The target is a YkuS family protein from Clostridia.

Target sequence: MDRIVAVDEDLSSLKEALEEHGYSVVGLGEGDIKKAHAVVVSGMDQNIMLMEDIKTKVPVFSAEGKTQREIIEDLEEYFENLH

Starting nanobody, numbered sequentially along the chain: QVQLVESGGGLVQAGGSLRLSCAASGRTSSLYAIGWFRQAQGKEREFVATIVWRSGSTYYTNSVKGRFTISRDDATNTVYLQMNSLKPEDTAIYYCAAQFPYIPNGYSDPDEYKYWGQGTQVTVSS

Computed backbone of the complex, before any changes:
Amino acid sequence: MDRIVAVDEDLSSLKEALEEHGYSVVGLGEGDIKKAHAVVVSGMDQNIMLMEDIKTKVPVFSAEGKTQREIIEDLEEYFENLH
Amino acid sequence: QVQLVESGGGLVQAGGSLRLSCAASGRTSSLYAIGWFRQAQGKEREFVATIVWRSGSTYYTNSVKGRFTISRDDATNTVYLQMNSLKPEDTAIYYCAAQFPYIPNGYSDPDEYKYWGQGTQVTVSS
Repeated sequence: MDRIVAVDEDLSSLKEALEEHGYSVVGLGEGDIKKAHAVVVSGMDQNIMLMEDIKTKVPVFSAEGKTQREIIEDLEEYFENLH
Repeated sequence: QVQLVESGGGLVQAGGSLRLSCAASGRTSSLYAIGWFRQAQGKEREFVATIVWRSGSTYYTNSVKGRFTISRDDATNTVYLQMNSLKPEDTAIYYCAAQFPYIPNGYSDPDEYKYWGQGTQVTVSS
């Protein structure tokens, strides 16, 4: 199953790394978030309010204080546990 | 992976107080919220309170507002539930649970919490 990850536009190097790991990457538009299987944001406080306003239950991961590798590990662990 | 261990349950008289603790260990930097749920005999697990890890925002079910207070200690990765003015209706197994990843609008839904403790019994006698 191809996974769609919505990523904050400020995280451009993460987008490339995710694509190398087989993910389809989209932005943080409302339509993009609604079709995504996960969302990665650069900061939680402001983006938590945005995600709650969209009324979606898509999982949200924060890049704050994490390396690219740590973010990818979080996503891989989450998706592996869905099987 | 995250482990949650509850403590502080017990038997208390109506009107009394208890403080529950939930100690988190493992990959705790990935946690976004820790909350408390309770399950009385013969009933479904119900939401009690949640605290969002980074922001400190708190949410409570209506029946405990003004009586229960959720808080956290960053230094020990521990979340507390201070329960005051306890009633027999508060009798239940209390579970702490953690969200990873954050699930918007899911703070009161037990299905949106990935990690769970074993539970601690709270019994309030009249």

All structures and binding changes described here come from computation, and none has been observed experimentally.

Against the starting design, Y32D+I103T is predicted to make a poorer binder. In CDR1, Y32 lies against the target's M44, F61 and S62 and hydrogen-bonds to S62 and K66, while I103 in CDR3 rests on target K57 and P59. Both replacements are smaller and more polar, and the mutant cannot be placed reliably.

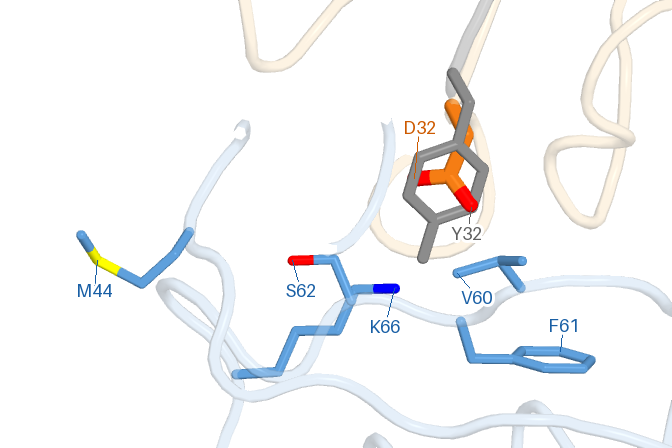
Y32D beside target M44, F61, S62 and K66, with the old side chain gray, the new one orange and target residues blue. Dashes in these pictures mark polar contacts in a single prediction; the description keeps to bonds found in a majority of the models.

The interface of S29G+F100M is likely worse than that of the best design so far, still the starting nanobody. S29 only grazes target K66, whereas F100 sits against target F61 and D74. Glycine may loosen CDR1, and methionine lacks a flat ring, but no dependable structure emerges to separate these effects.

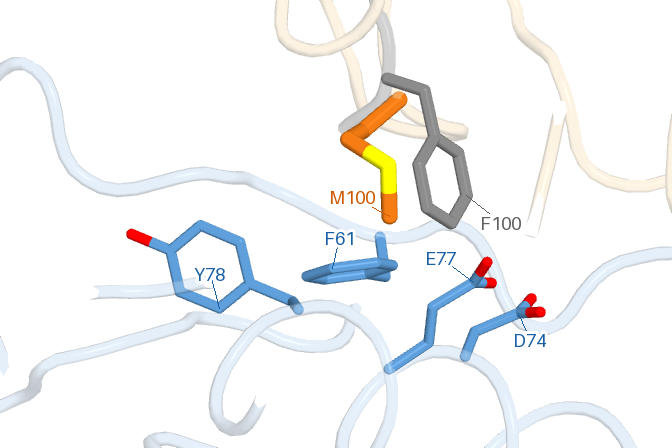
F100M with target F61, D74, E77 and Y78.

R54G+F100G is expected to make the nanobody stick less tightly. It removes both the salt bridge from R54 in CDR2 to target E64 and the ring at position 100. The binding mode becomes uncertain, perhaps because two glycines make the loops more flexible.

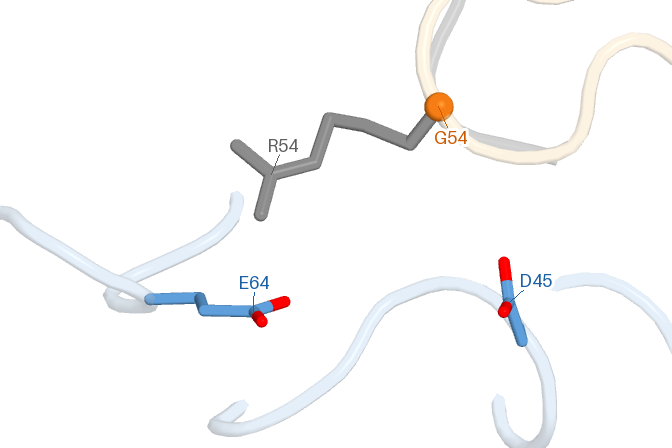
R54G overlaid on the earlier pose, with target D45 and E64.

Compared with the best design so far, Y59D+Y115V has weaker predicted binding. The binder's Y59 and Y115 merely brush target E52 and E77, respectively, so these contacts hardly explain why no clear complex results. An aspartate near E52 could be repelled.

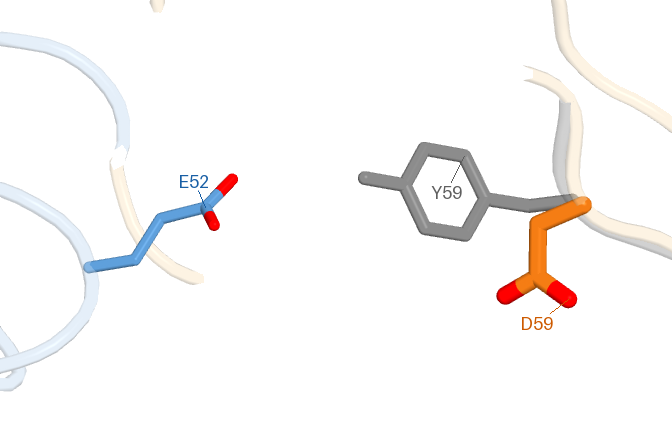
Y59D overlaid on the earlier pose, with target E52.

Following S55R+Y102I, the target is expected to be bound less well, in an uncertain orientation. Binder S55 lies at the fringe of target D45. Y102 nestles against target M44, I48 and V60, hydrogen-bonds to E52 and pairs backbone to backbone with V60. Isoleucine is hydrophobic but has no hydroxyl to offer E52, a plausible cost.

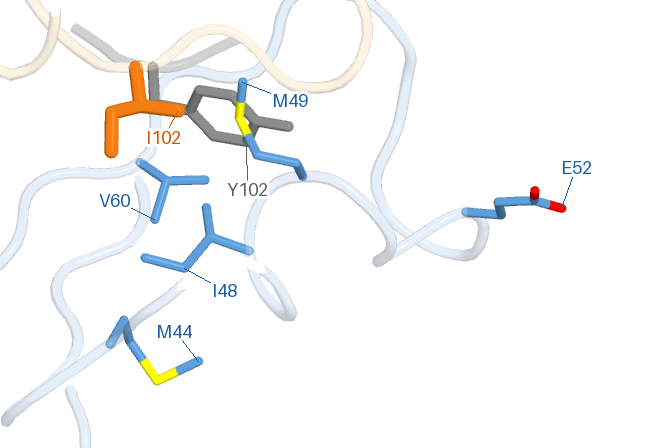
Y102I among target M44, I48, M49, E52 and V60.

Y32E+D109E is predicted to leave binding about unchanged. E32 only skims target S62 and K66, and E109 no longer makes the salt bridge to target K57. Binder P104 also loses touch with K57. The contacts do not explain this tolerance, but they suggest that neither the Y32 ring nor the D109 bridge is essential. The starting design is kept.

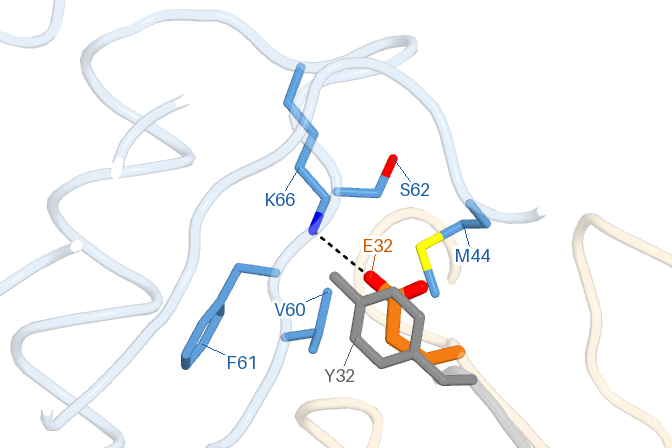
Y32E with target M44, V60, F61, S62 and K66.

The D109N+E112I interface is likely poorer than that of the best design so far. Both original CDR3 acids form salt bridges with target K57, and the neutral pair yields no trustworthy structure. Since the previous mutant coped without one bridge, removing both charges may be the problem.

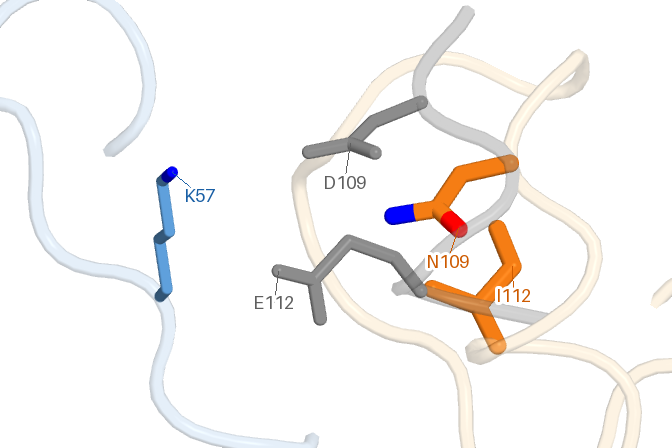
D109N and E112I with target K57.

I103L+P104V makes the nanobody hold on less tightly in the prediction, with no settled binding mode. I103 covers target K57 and P59, and P104 fits against target M51, E52, K57 and V60. Both replacements remain hydrophobic, so side-chain shape or proline's rigidity may matter here.

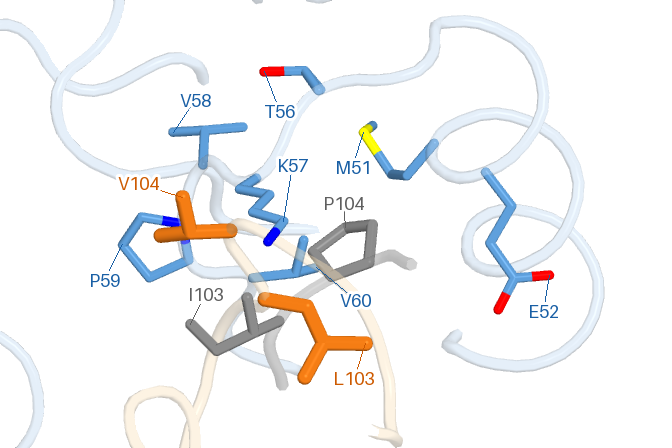
P104V and I103L overlaid on the earlier pose, with target M51, E52, K57, P59 and V60.

Next to the best design so far, P104Y+S108T is computed to be weaker, and its placement is unresolved. Binder S108 has no lasting contact with the target, which makes P104 the likelier cause. Tyrosine, like valine before it, gives up the compact ring that restrains the backbone.

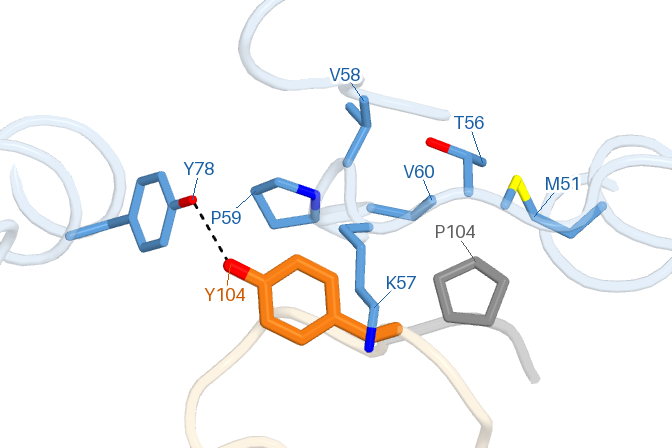
P104Y with target M51, T56, K57, P59 and V60.

With P101V+E112Y, the target is predicted to be held less well. P101 sits on a hydrophobic patch formed by target P59, F61 and Y78. The mutant may disturb that fit, and it also removes the charge that E112 offers target K57. No credible complex distinguishes the two.

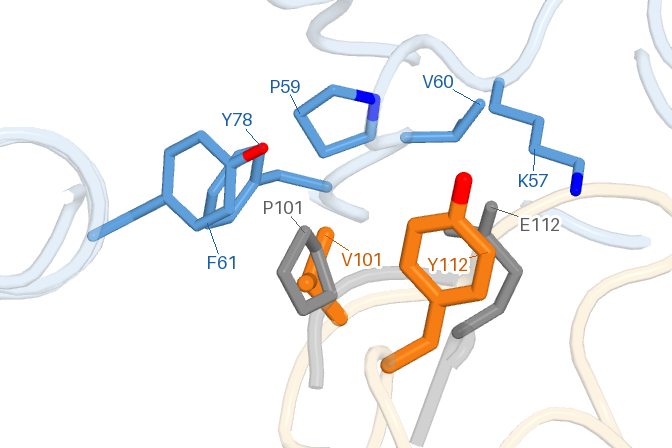
P101V and E112Y with target K57, P59, F61 and Y78.

Against the best design so far, Y102I+D109S is expected to be a poorer binder, again without a clear orientation. Serine cannot form a salt bridge with target K57. Y102I has now fared worse with two different partners, which casts suspicion on losing the tyrosine without isolating that change.

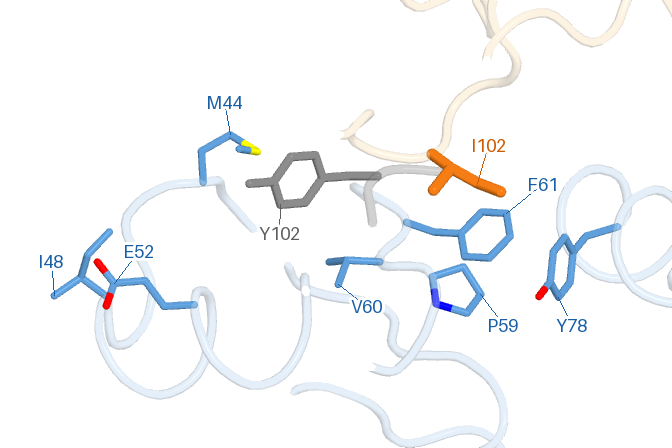
Y102I with target M44, I48, E52, V60 and F61.

The interface of Y102R+Y115I is likely worse too. Binder Y115 is only marginally in contact with target E77. Arginine at 102 could in principle pair with target E52, but it may suit the hydrophobic M44, I48 and V60 less well than a ring. The mutant's position remains undetermined.

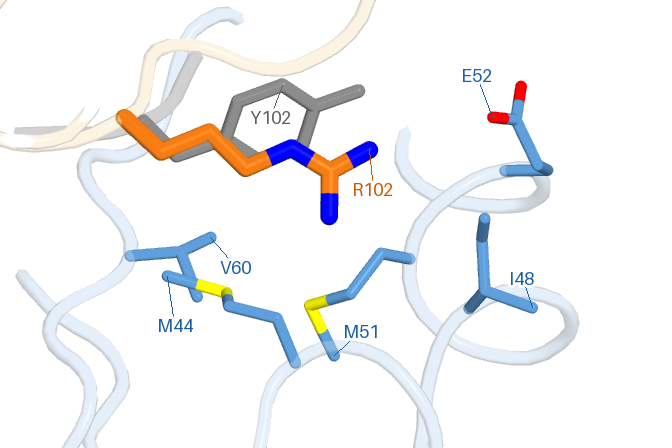
Y102R among target M44, I48, M51, E52 and V60.

R27L+R54P is predicted to make the nanobody stick more tightly. Salt bridges disappear from R27 to target D74 and E77, and from R54 to target E64. L27 makes no lasting contact, while P54 leans on the target's helical I48.

The binder also shifts. Its Y32 loses contact with target M44 and S62, but S30 now hydrogen-bonds to target S62 and E64, and L31 settles on target V60. This new seating may outweigh the exposed salt bridges, which must compete with water. Both mutations are carried forward.

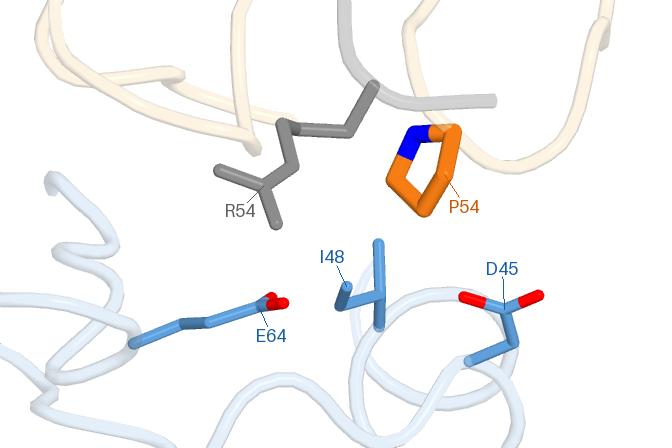
R54P with target D45, I48 and E64.

Compared with this new best design so far, F100L+G106A has stronger predicted binding. After the shift, F100 and G106 only graze target K66 and K57, respectively, and neither replacement makes a steady contact. Binder T28 gains a hydrogen bond involving backbone with target K66, and N105 switches its bond from the backbone of target K55 to that of E52. The benefit seems indirect, perhaps through CDR3 shape. Both mutations are kept.

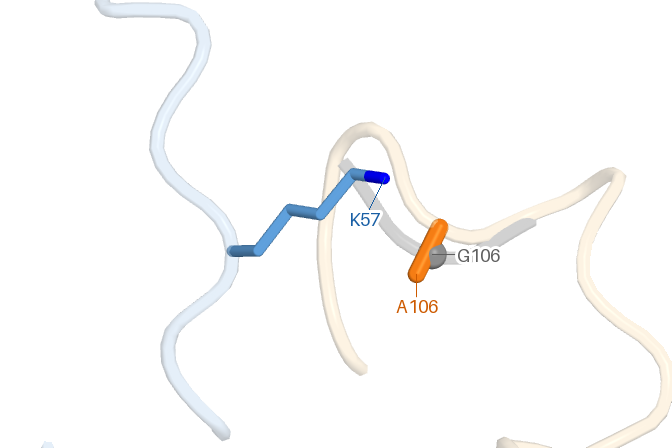
G106A with target K57.

Following S29V+I103E, the target is expected to be bound far less well, with no reliable structure. Binder S29 lightly touches target S62 and K66, while I103 still rests on target K57 and P59. Glutamate might seem to complement the lysine, but this site may instead want a branched hydrocarbon against the lysine's stem and the proline ring.

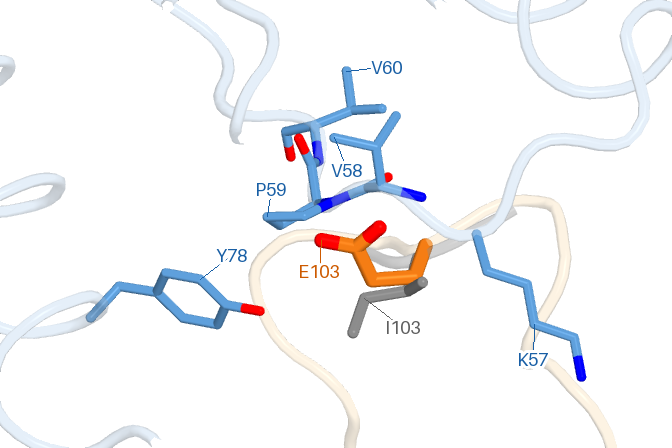
I103E overlaid on the earlier pose, with target K57, P59 and Y78.

Against the best design so far, V52R+E112D is predicted to make a much poorer binder that cannot be positioned with confidence. The binder's V52 just reaches the target's E52, and E112 no longer has a steady partner. These contacts do not explain the drop, though a long arginine might crowd CDR2.

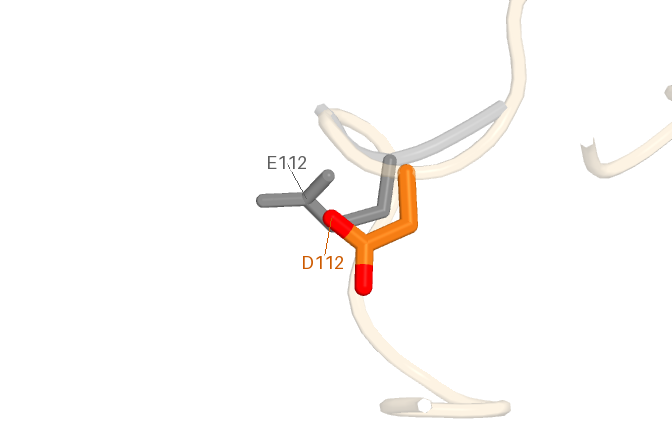
E112D overlaid on the earlier pose, with no target residue close enough to draw.

The S30D+N105Y interface is likely far worse, and no convincing complex emerges. S30 hydrogen-bonds to target S62 and E64, and N105 to the backbone of target E52. Aspartate would put a negative charge beside E64, while tyrosine replaces a small amide with a bulky ring. Either could be responsible.

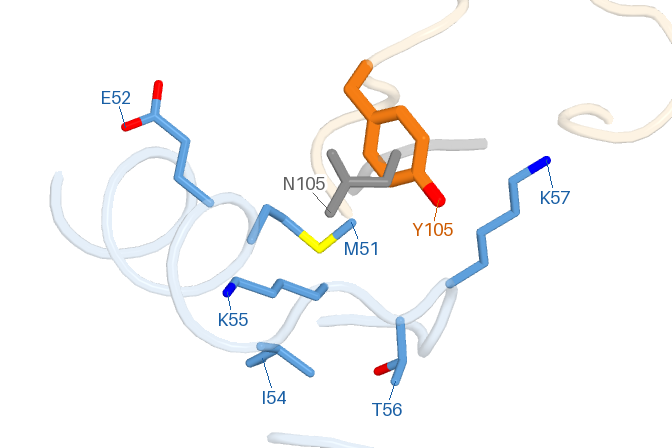
N105Y with target E52, K55, T56 and K57.

W53R+P54S is predicted to make the nanobody stick much more tightly. Neither tryptophan nor arginine at 53 makes a lasting target contact. S54 trades proline's contact with target I48 for a hydrogen bond to target D45. Binder S55 gains a hydrogen bond to target E52, while Y59 loses its own and T28 loses its bond to target K66. Small hydroxyls appear to suit this acidic helix, although neither mutation can be credited alone. Both are carried forward.

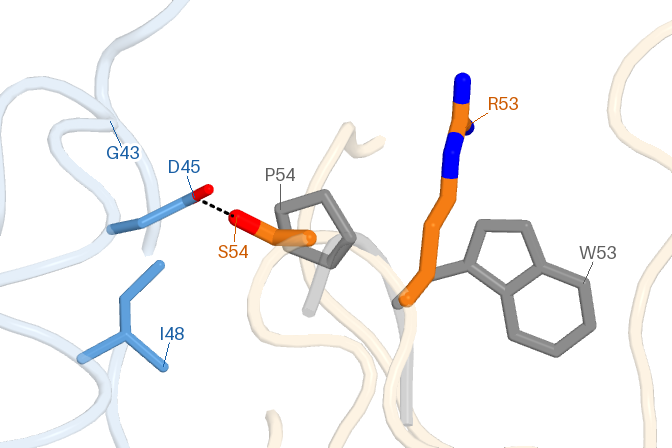
P54S and W53R with target G43, D45 and I48.

Beside this updated best design so far, S29R+Y102H is computed to be far weaker, with no dependable binding mode. A large arginine replaces S29 at the edge of target S62. Y102 presses against and hydrogen-bonds to target E52, and keeps its backbone pairing with V60. Histidine is aromatic but shorter, and may not span the same distance.

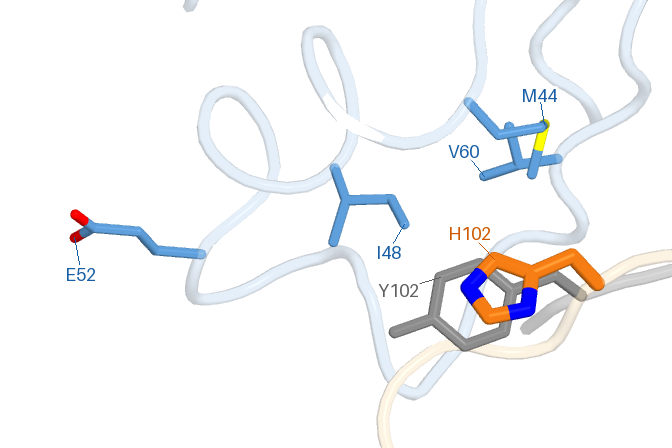
Y102H among target M44, I48, E52 and V60.

The best design overall carries R27L+W53R+R54S+F100L+G106A. It has a confidently modelled interface and is predicted to bind far better than the starting nanobody.

Final sequence: QVQLVESGGGLVQAGGSLRLSCAASGLTSSLYAIGWFRQAQGKEREFVATIVRSSGSTYYTNSVKGRFTISRDDATNTVYLQMNSLKPEDTAIYYCAAQLPYIPNAYSDPDEYKYWGQGTQVTVSS

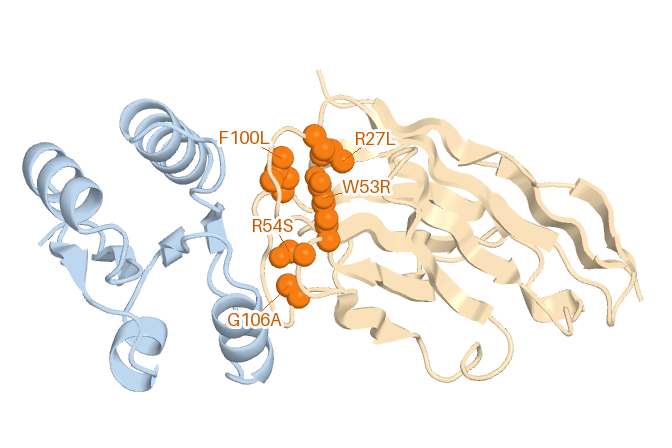
The final complex, with the target pale blue, the binder pale orange and side chains that differ from the start as orange spheres.

For this target, the predictions favor keeping CDR3 residues 101 to 105. P101 covers target P59, F61 and Y78. Y102 offers a hydroxyl to target E52 and pairs with the backbone of V60. Hydrophobic I103 rests on target K57 and P59, compact P104 fits target M51, E52 and V60, and N105 lies against target K55 while bonding to the backbone of T56.

Around that core, they favor small hydroxyl side chains facing the target's acids: S30 at S62 and E64, S54 at D45, and S55 and S57 at E52. Binder L31 adds hydrophobic contact with target I48 and V60, and S55 also lies against target I48 and M49. The starting salt bridges appear dispensable in this arrangement.

The predictions argue against replacing residues 101 to 105, placing an acid at 30 or crowding position 52 of the binder. Because every mutant combines two mutations, these cautions about single positions remain inferences.